Engineer: The target is a peptidase M41 domain-containing protein from Mycobacteriaceae: MAAQLRTDAAEQDRLASAFHEAGHAVAAVVLGGRIHQAVLDTGPARTEYDEPPSSAVGPIAYAGPWCEARALARLAGRYTAPGPRDMQHVLPTNCADWKILIATGGPEAAHGVVPILERCWPAVLTVAGKLFTTGTAGHRDVCAALHLTDDGGPGSVELACIRSGLRAVS

The starting minibinder is: MRDFPPIDADDLYTQPYTPEERALLAELERAFRDLGFSRTIARFFLVLPVDAGRDLAFTARFVDLQRELAR

Predicted structure:
């Protein structure tokens, strides 16, 4: 019993970290950026991406914790949107994402990314699954999960359609 | 040999599954367990259809990806 619970907790922590990094990766690509990699197993969990436009910095930083909070809610059998307590759990004031959010106008200023993440949730699941299983995901993995026919980037019409709500991701 | 309890996928949705959907869910859970996934992780990924609008093709694609990665 106790050993099984610790094993389950470690797996759930890994899954939560996978969703955190998948959230950053999907948000970065949808907002027109390029990721170099998202990783879980080599050093600290992280998503490495090219410098985004200043308006995307906060949204990308918010996307990681938000996707983690949603995954944790799902693990607990809850299907409501993450609430303030859920977000406080995944955004402690000493974490790098919180520091970025405070420097860019606070988490409320980044809430515009949430409808994008909801439309892209299947892509977040796909990228998180690859991260959970292999420990790494790249730019092409995110583009494939979004069903893009291009390589993304600031001029992508497909990404503009996703950002505006004209296109959902399945 | 692994001994899966019967899948009760109705707990994951407000709508009942068809017999074909139940057979697919049973196959997907078996595949997860054969790959070494714990019951908790296997069950988590079986709720993907709820998040993706009951899209079991999504769950099947995820299982196929895990099989390829294991090779």
């Amino acid at each position: 019993m106790a050993a099984q619970l610790r094993t389950d907790a470690a797996e759930q922590d890994r899954l939560a970290s996978a969703f955190h990094e998948a959230g950053h990766a999907v948000a970065a690509v949808v907002l027109g950026g390029r990721i170099h990699q998202a990783v879980l197993d080599t050093g600290p969990a992280r998503t490495e991406y090219d410098e985004p436009p200043s308006s995307a910095v906060g949204p990308i930083a918010y996307a990681g914790p938000w996707c983690e909070a949603r995954a944790l809610a799902r693990l607990a059998g809850r299907y409501t949107a993450p609430g303030p307590r859920d977000m406080q759990h995944v955004l402690p004031t000493n974490c790098a994402d919180w520091k970025i959010l405070i420097a860019t106008g606070g988490p409320e200023a980044a809430h515009g990314v949430v409808p994008i993440l909801e439309r892209c949730w299947p892509a977040v699941l796909t990228v998180a699954g690859k991260l959970f299983t292999t420990g790494t995901a790249g730019h092409r993995d995110v583009c494939a999960a979004l069903h893009l026919t291009d390589d993304g980037g600031p001029g992508s019409v497909e990404l503009a359609c996703i950002r505006s709500g004209l296109r959902a991701v399945s | 040999m692994r001994d899966f309890p019967p899948i009760d996928a109705d707990d994951l949705y407000t709508q009942p599954y068809t017999p074909e959907e139940r057979a697919l869910l049973a196959e997907l859970e078996r595949a997860f367990r054969d790959l070494g996934f714990s019951r908790t992780i296997a069950r988590f990924f079986l709720v993907l259809p709820v998040d993706a609008g009951r899209d079991l093709a999504f769950t099947a694609r995820f299982v196929d990806l895990q099989r390829e990665l294991a090779r």

Where does it sit?

Analyst: Its third and fourth helices meet a mostly helical target surface, with hydrophobic Leu15, Phe19, Leu75, Leu125 and Phe132 alongside charged Glu11 and Arg74. Every structure and outcome here is computed, not measured.

Engineer: The first trial is F44Y, in helix 3. What does Phe44 touch?

Analyst: It rests against target Leu15, Phe19, Arg74 and Leu75. The edit is predicted to diminish binding, and no reliable pose emerges. The added hydroxyl may be hard to accommodate in this largely nonpolar patch, at least in this parent.

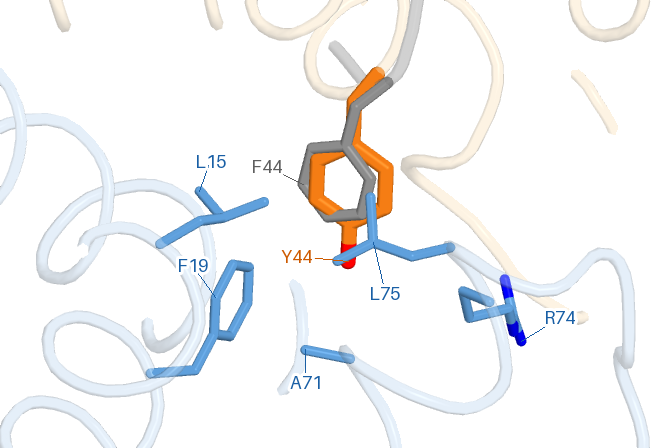
F44Y near target Leu15, Phe19 and Leu75, with the old side chain gray, the new one orange and target residues blue. The close-ups each come from a single predicted structure, whose polar contacts are dashed; only those that persist from model to model count as bonds in the text.

Engineer: What about F58T, in helix 4?

Analyst: Phe58 contacts target Pro122 and Ser170. The edit is predicted to be neutral, so the parent stays. Thr58 makes no lasting contact, but the binder shifts and its Arg2 pairs with target Asp13 and Glu68, perhaps compensating.

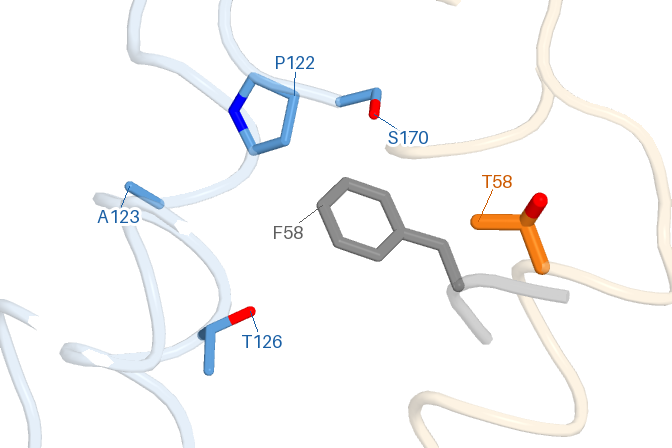
F58T near target Pro122 and Ser170.

Engineer: And S38K, V50A and D51E together?

Analyst: Binder Ser38 hydrogen-bonds to target Glu11, Val50 has no stable partner, and Asp51 forms a salt bridge with target Arg74. The variant underperforms in silico, with no dependable pose. Longer side chains could disturb both polar links, but the edits cannot be separated.

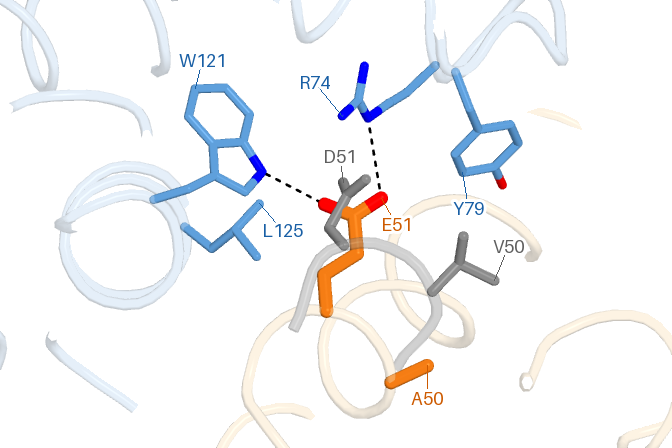
D51E and V50A near target Arg74, Tyr79 and Trp121.

Engineer: How does F44I fare, replacing the ring against target Leu15 and Phe19?

Analyst: It is less likely to bind, by the model, and its placement is uncertain. Isoleucine is hydrophobic but shorter and branched, so it may not cover the patch as a ring does.

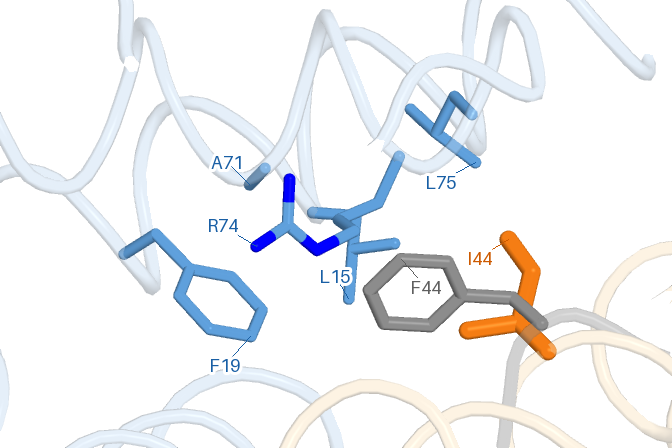
F44I laid onto the parent's pose, near target Leu15, Phe19 and Leu75.

Engineer: Suppose F44K comes with L65A and Q66K?

Analyst: Besides Phe44, this replaces binder Leu65, which grazes target Lys130, and Gln66, which hydrogen-bonds to target Thr133. The combination is predicted to be deleterious and finds no convincing pose. A charge among leucines is a plausible cost, though the other edits may contribute.

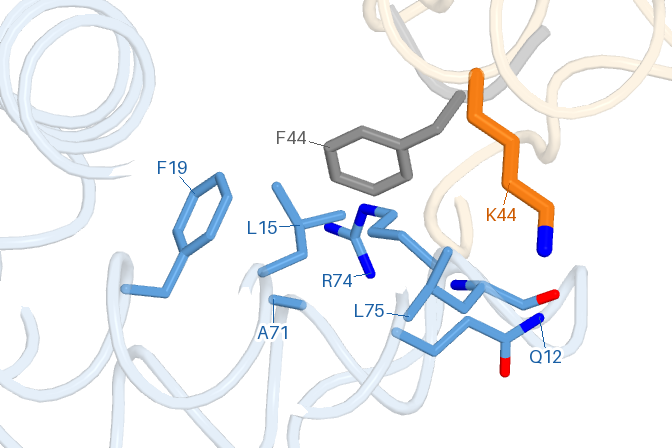
F44K laid onto the parent's pose, near target Leu15, Arg74 and Leu75.

Engineer: What happens with I41F?

Analyst: Ile41, in helix 3, nestles against target Glu11, Leu15 and Phe132. The variant is predicted to bind more weakly and has no trustworthy pose. The space may be too tight for a ring.

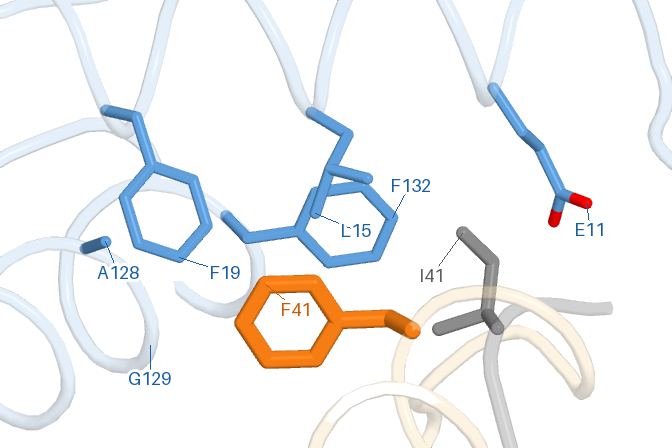
I41F near target Glu11, Leu15 and Phe132.

Engineer: How about F37Y, F44Y and A60R?

Analyst: Binder Phe37, in a loop, touches target Phe132, Phe44 occupies its hydrophobic patch, and Ala60 has no steady partner. The variant outperforms in silico and becomes the parent. Tyr37 keeps Phe132 and hydrogen-bonds to target Thr133, Tyr44 lies against target Leu15 and Leu75, and Arg60 stays free. The pose shifts, bringing binder Phe45 onto target Phe132 and binder Phe62 onto target Thr126. Since F44Y alone underperforms, this new seating may accommodate its hydroxyl, but no single edit can be credited.

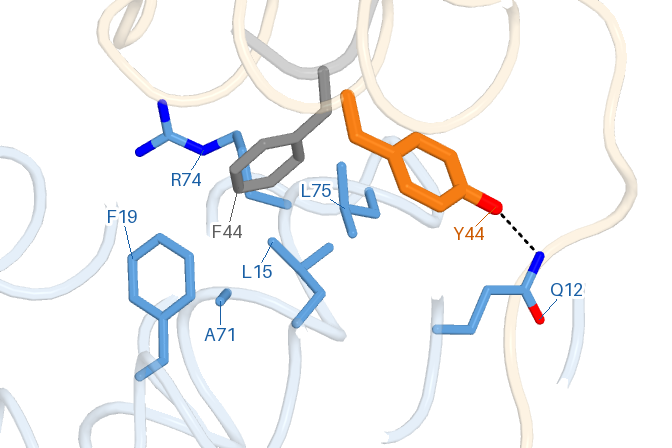
F44Y near target Gln12, Leu15 and Leu75.

Engineer: On that parent, what does P49L do?

Analyst: Pro49, in helix 3, touches target Leu125. The edit is predicted to boost binding greatly and is carried forward. Leu49 contacts the same residue, while binder Tyr37 gains packing against target Glu11 and Arg14 and a hydrogen bond to Arg14. Proline lacks the amide hydrogen that helices use, so leucine may steady the helix while offering more hydrophobic surface.

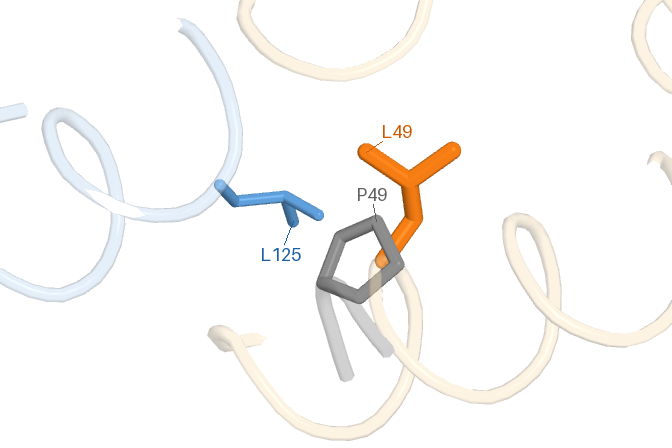
P49L beside target Leu125.

Engineer: And F58E?

Analyst: Phe58 now lies against target Pro122 and Leu125. The variant underperforms in silico. Glu58 only brushes target Ser170, and binder Phe62 loses Leu125. Threonine is tolerated in the starting design, so the cost may reflect a charge beside nonpolar residues, or this parent's greater reliance on the ring.

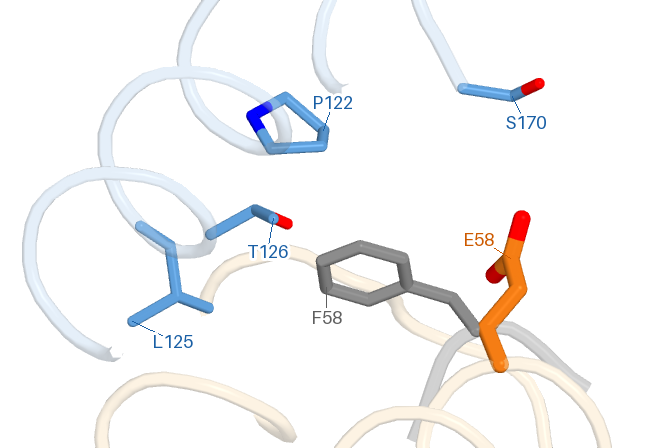
F58E near target Pro122, Leu125 and Ser170.

Engineer: What of P5F, Y37Q and F58Y?

Analyst: Binder Pro5 touches target Ala76, Tyr37 spans target Glu11, Arg14 and Phe132, and Phe58 covers target Pro122 and Leu125. Together the edits are predicted to diminish binding. Tyr58 keeps its packing and adds hydrogen bonds to target Thr126 and the Pro122 backbone, but Phe5 finds no partner and Gln37 retains only Phe132. Those losses may outweigh the gains.

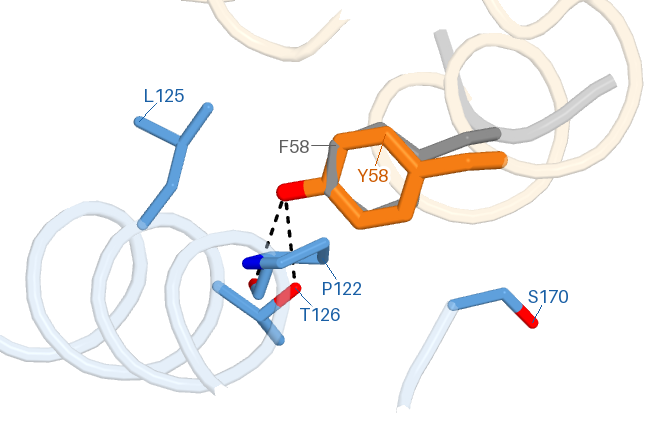
F58Y near target Pro122, Leu125 and Thr126.

Engineer: Take Y37F, F58D and Q66V.

Analyst: In the parent, Tyr37 hydrogen-bonds to target Arg14, Phe58 covers target Pro122 and Leu125, and Gln66 touches target Gly129 and hydrogen-bonds to Thr133. The variant is far less likely to bind, by the model. Phe37 loses Arg14, Asp58 disengages, and Val66 scarcely reaches Thr133. Binder Leu48 and Phe62 also leave target Leu125, so the damage probably accumulates across the interface.

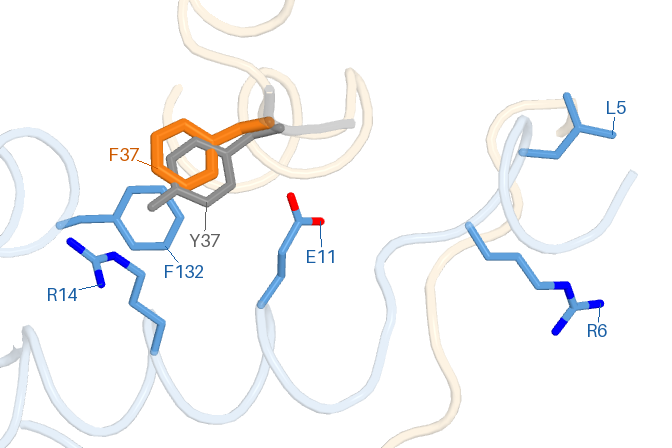
Y37F near target Glu11, Arg14 and Phe132.

Engineer: What does L69Q do, near the end of helix 4?

Analyst: Leu69 leans on target Lys130, Thr133 and Thr134. The edit is predicted to be deleterious. Gln69 keeps only Lys130, and binder Asp51 loses its salt bridge to target Arg70. A polar amide may sit poorly against the threonines' methyl groups.

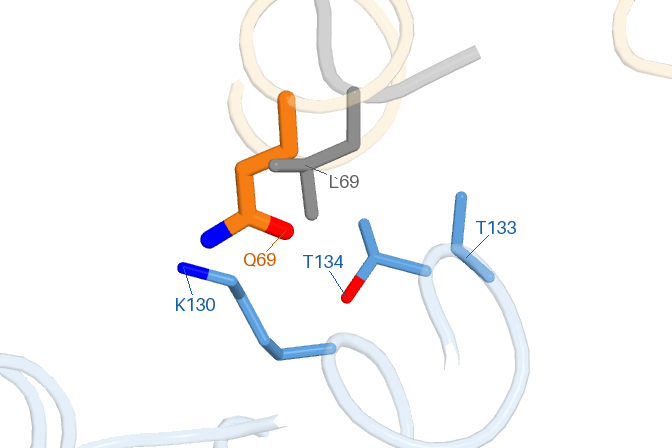
L69Q near target Lys130, Thr133 and Thr134.

Engineer: And A26D, in helix 2?

Analyst: Ala26 makes no sustained contact with the target. The edit is predicted to be neutral and is not kept. Asp26 also stays clear, which probably explains the tolerance, although binder Asp51 stops touching target Tyr79.

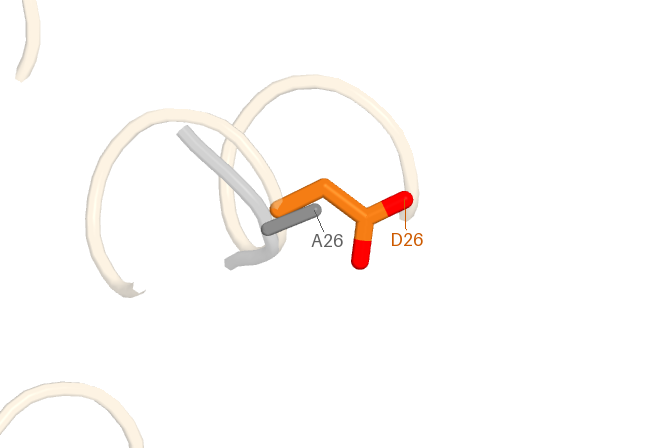
A26D, with no target residue close enough to be drawn.

Engineer: How do I41Y, F45E and L48V fare?

Analyst: All are in helix 3. Ile41 meets target Glu11 and Phe132, Phe45 touches target Leu15, Phe19, Leu125, Gly129 and Phe132, and Leu48 contacts target Phe19, Ala71, Leu75 and Leu125. The variant is predicted to bind far more weakly, with no credible pose. Added bulk, a buried charge and a shortened side chain could each disrupt this core.

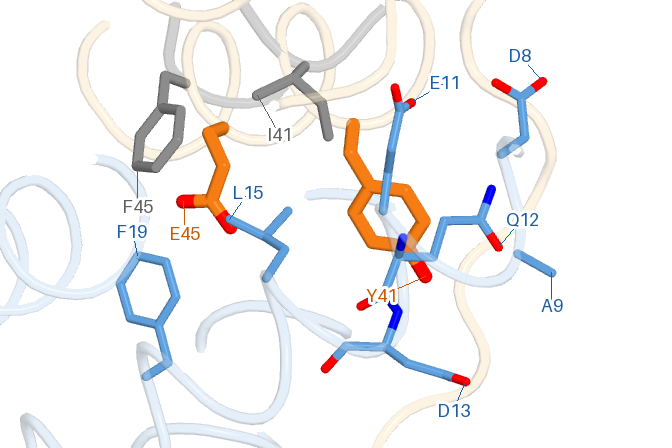
I41Y and F45E laid onto the parent's pose, near target Glu11, Leu15 and Phe19.

Engineer: What about D3N, P5R and L69A?

Analyst: Binder Asp3 has no regular partner, Pro5 touches target Ala76, and Leu69 meets target Lys130, Thr133 and Thr134. The variant performs about the same in silico, so the parent stays. Asn3 remains free, Arg5 skims target Leu75 and Ala76, and Ala69 keeps Thr133. Binder Ile7 gains a backbone hydrogen bond with target Leu75. That may offset the lost packing, or small, nonpolar alanine may suit position 69 better than glutamine.

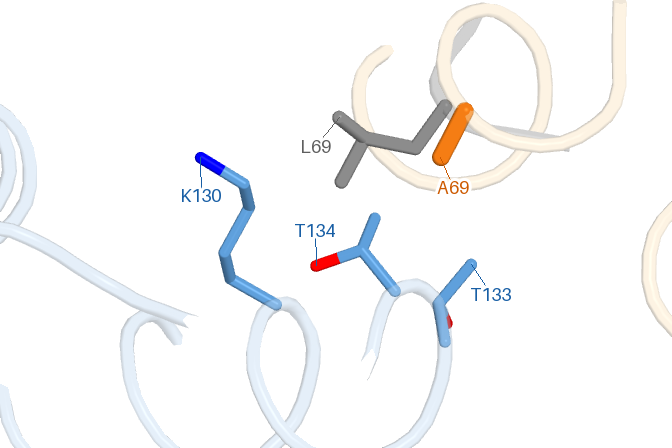
L69A near target Lys130, Thr133 and Thr134.

Engineer: And F32L, Y37P and D51Q?

Analyst: Binder Phe32 and Tyr37 both touch target Phe132, with Tyr37 also reaching Glu11 and Arg14. Asp51 forms salt bridges with target Arg70 and Arg74. The variant underperforms in silico. Leu32 loses contact, Pro37 keeps only Phe132, and Gln51 hydrogen-bonds to target Tyr79 and the Arg74 backbone. These bonds may not make up for the lost charge pairing and aromatic packing.

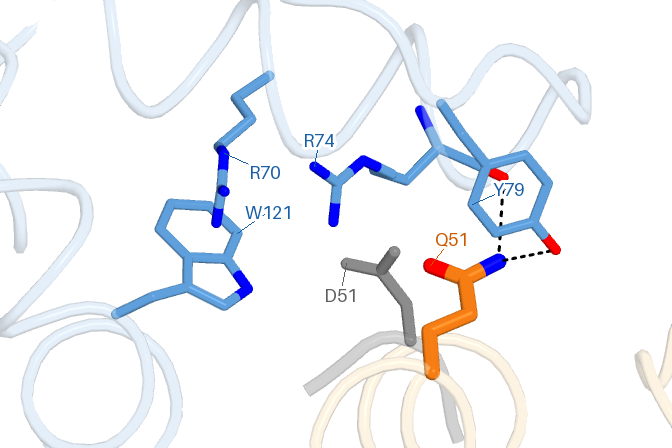
D51Q near target Arg70, Arg74 and Tyr79.

Engineer: Which design is best overall?

Analyst: The one carrying F37Y, F44Y, A60R and P49L, which is predicted to bind far more tightly than the start and has a confidently modelled interface: MRDFPPIDADDLYTQPYTPEERALLAELERAFRDLGYSRTIARYFLVLLVDAGRDLAFTRRFVDLQRELAR

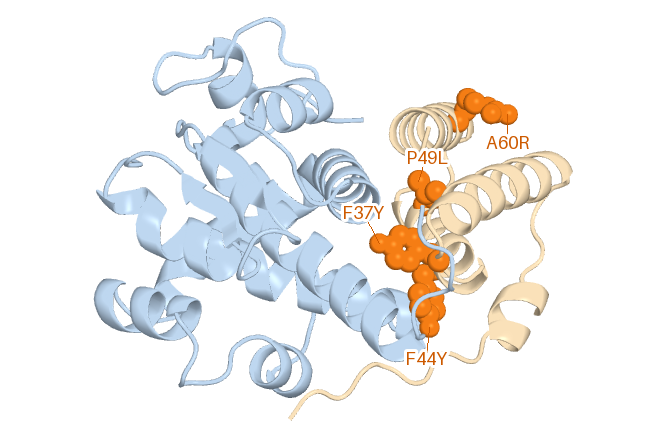
The final complex, with the target pale blue, the binder pale orange and side chains that differ from the start as orange spheres.

Engineer: So what does this target want from a binder?

Analyst: The predictions favor a hydrophobic helix 3 face, with Ile41, an aromatic residue at 44, Phe45, Leu48 and Leu49 covering target Leu15, Phe19, Leu75, Leu125 and Phe132. Leucine in place of proline at 49 is the clearest single gain, while the fit of Tyr44 depends on context. On helix 4, they favor Phe58 and Phe62 over target Leu125 and a nonpolar residue at 69.

Around that core, the favored design pairs binder Tyr37 with target Arg14, Ser38 with Glu11, Asp51 with Arg70 and Arg74, and Gln66 with Thr133, though these positions are only varied in combination. The predictions argue against a ring at 41, isoleucine at 44, glutamine at 69 and charges on the hydrophobic face.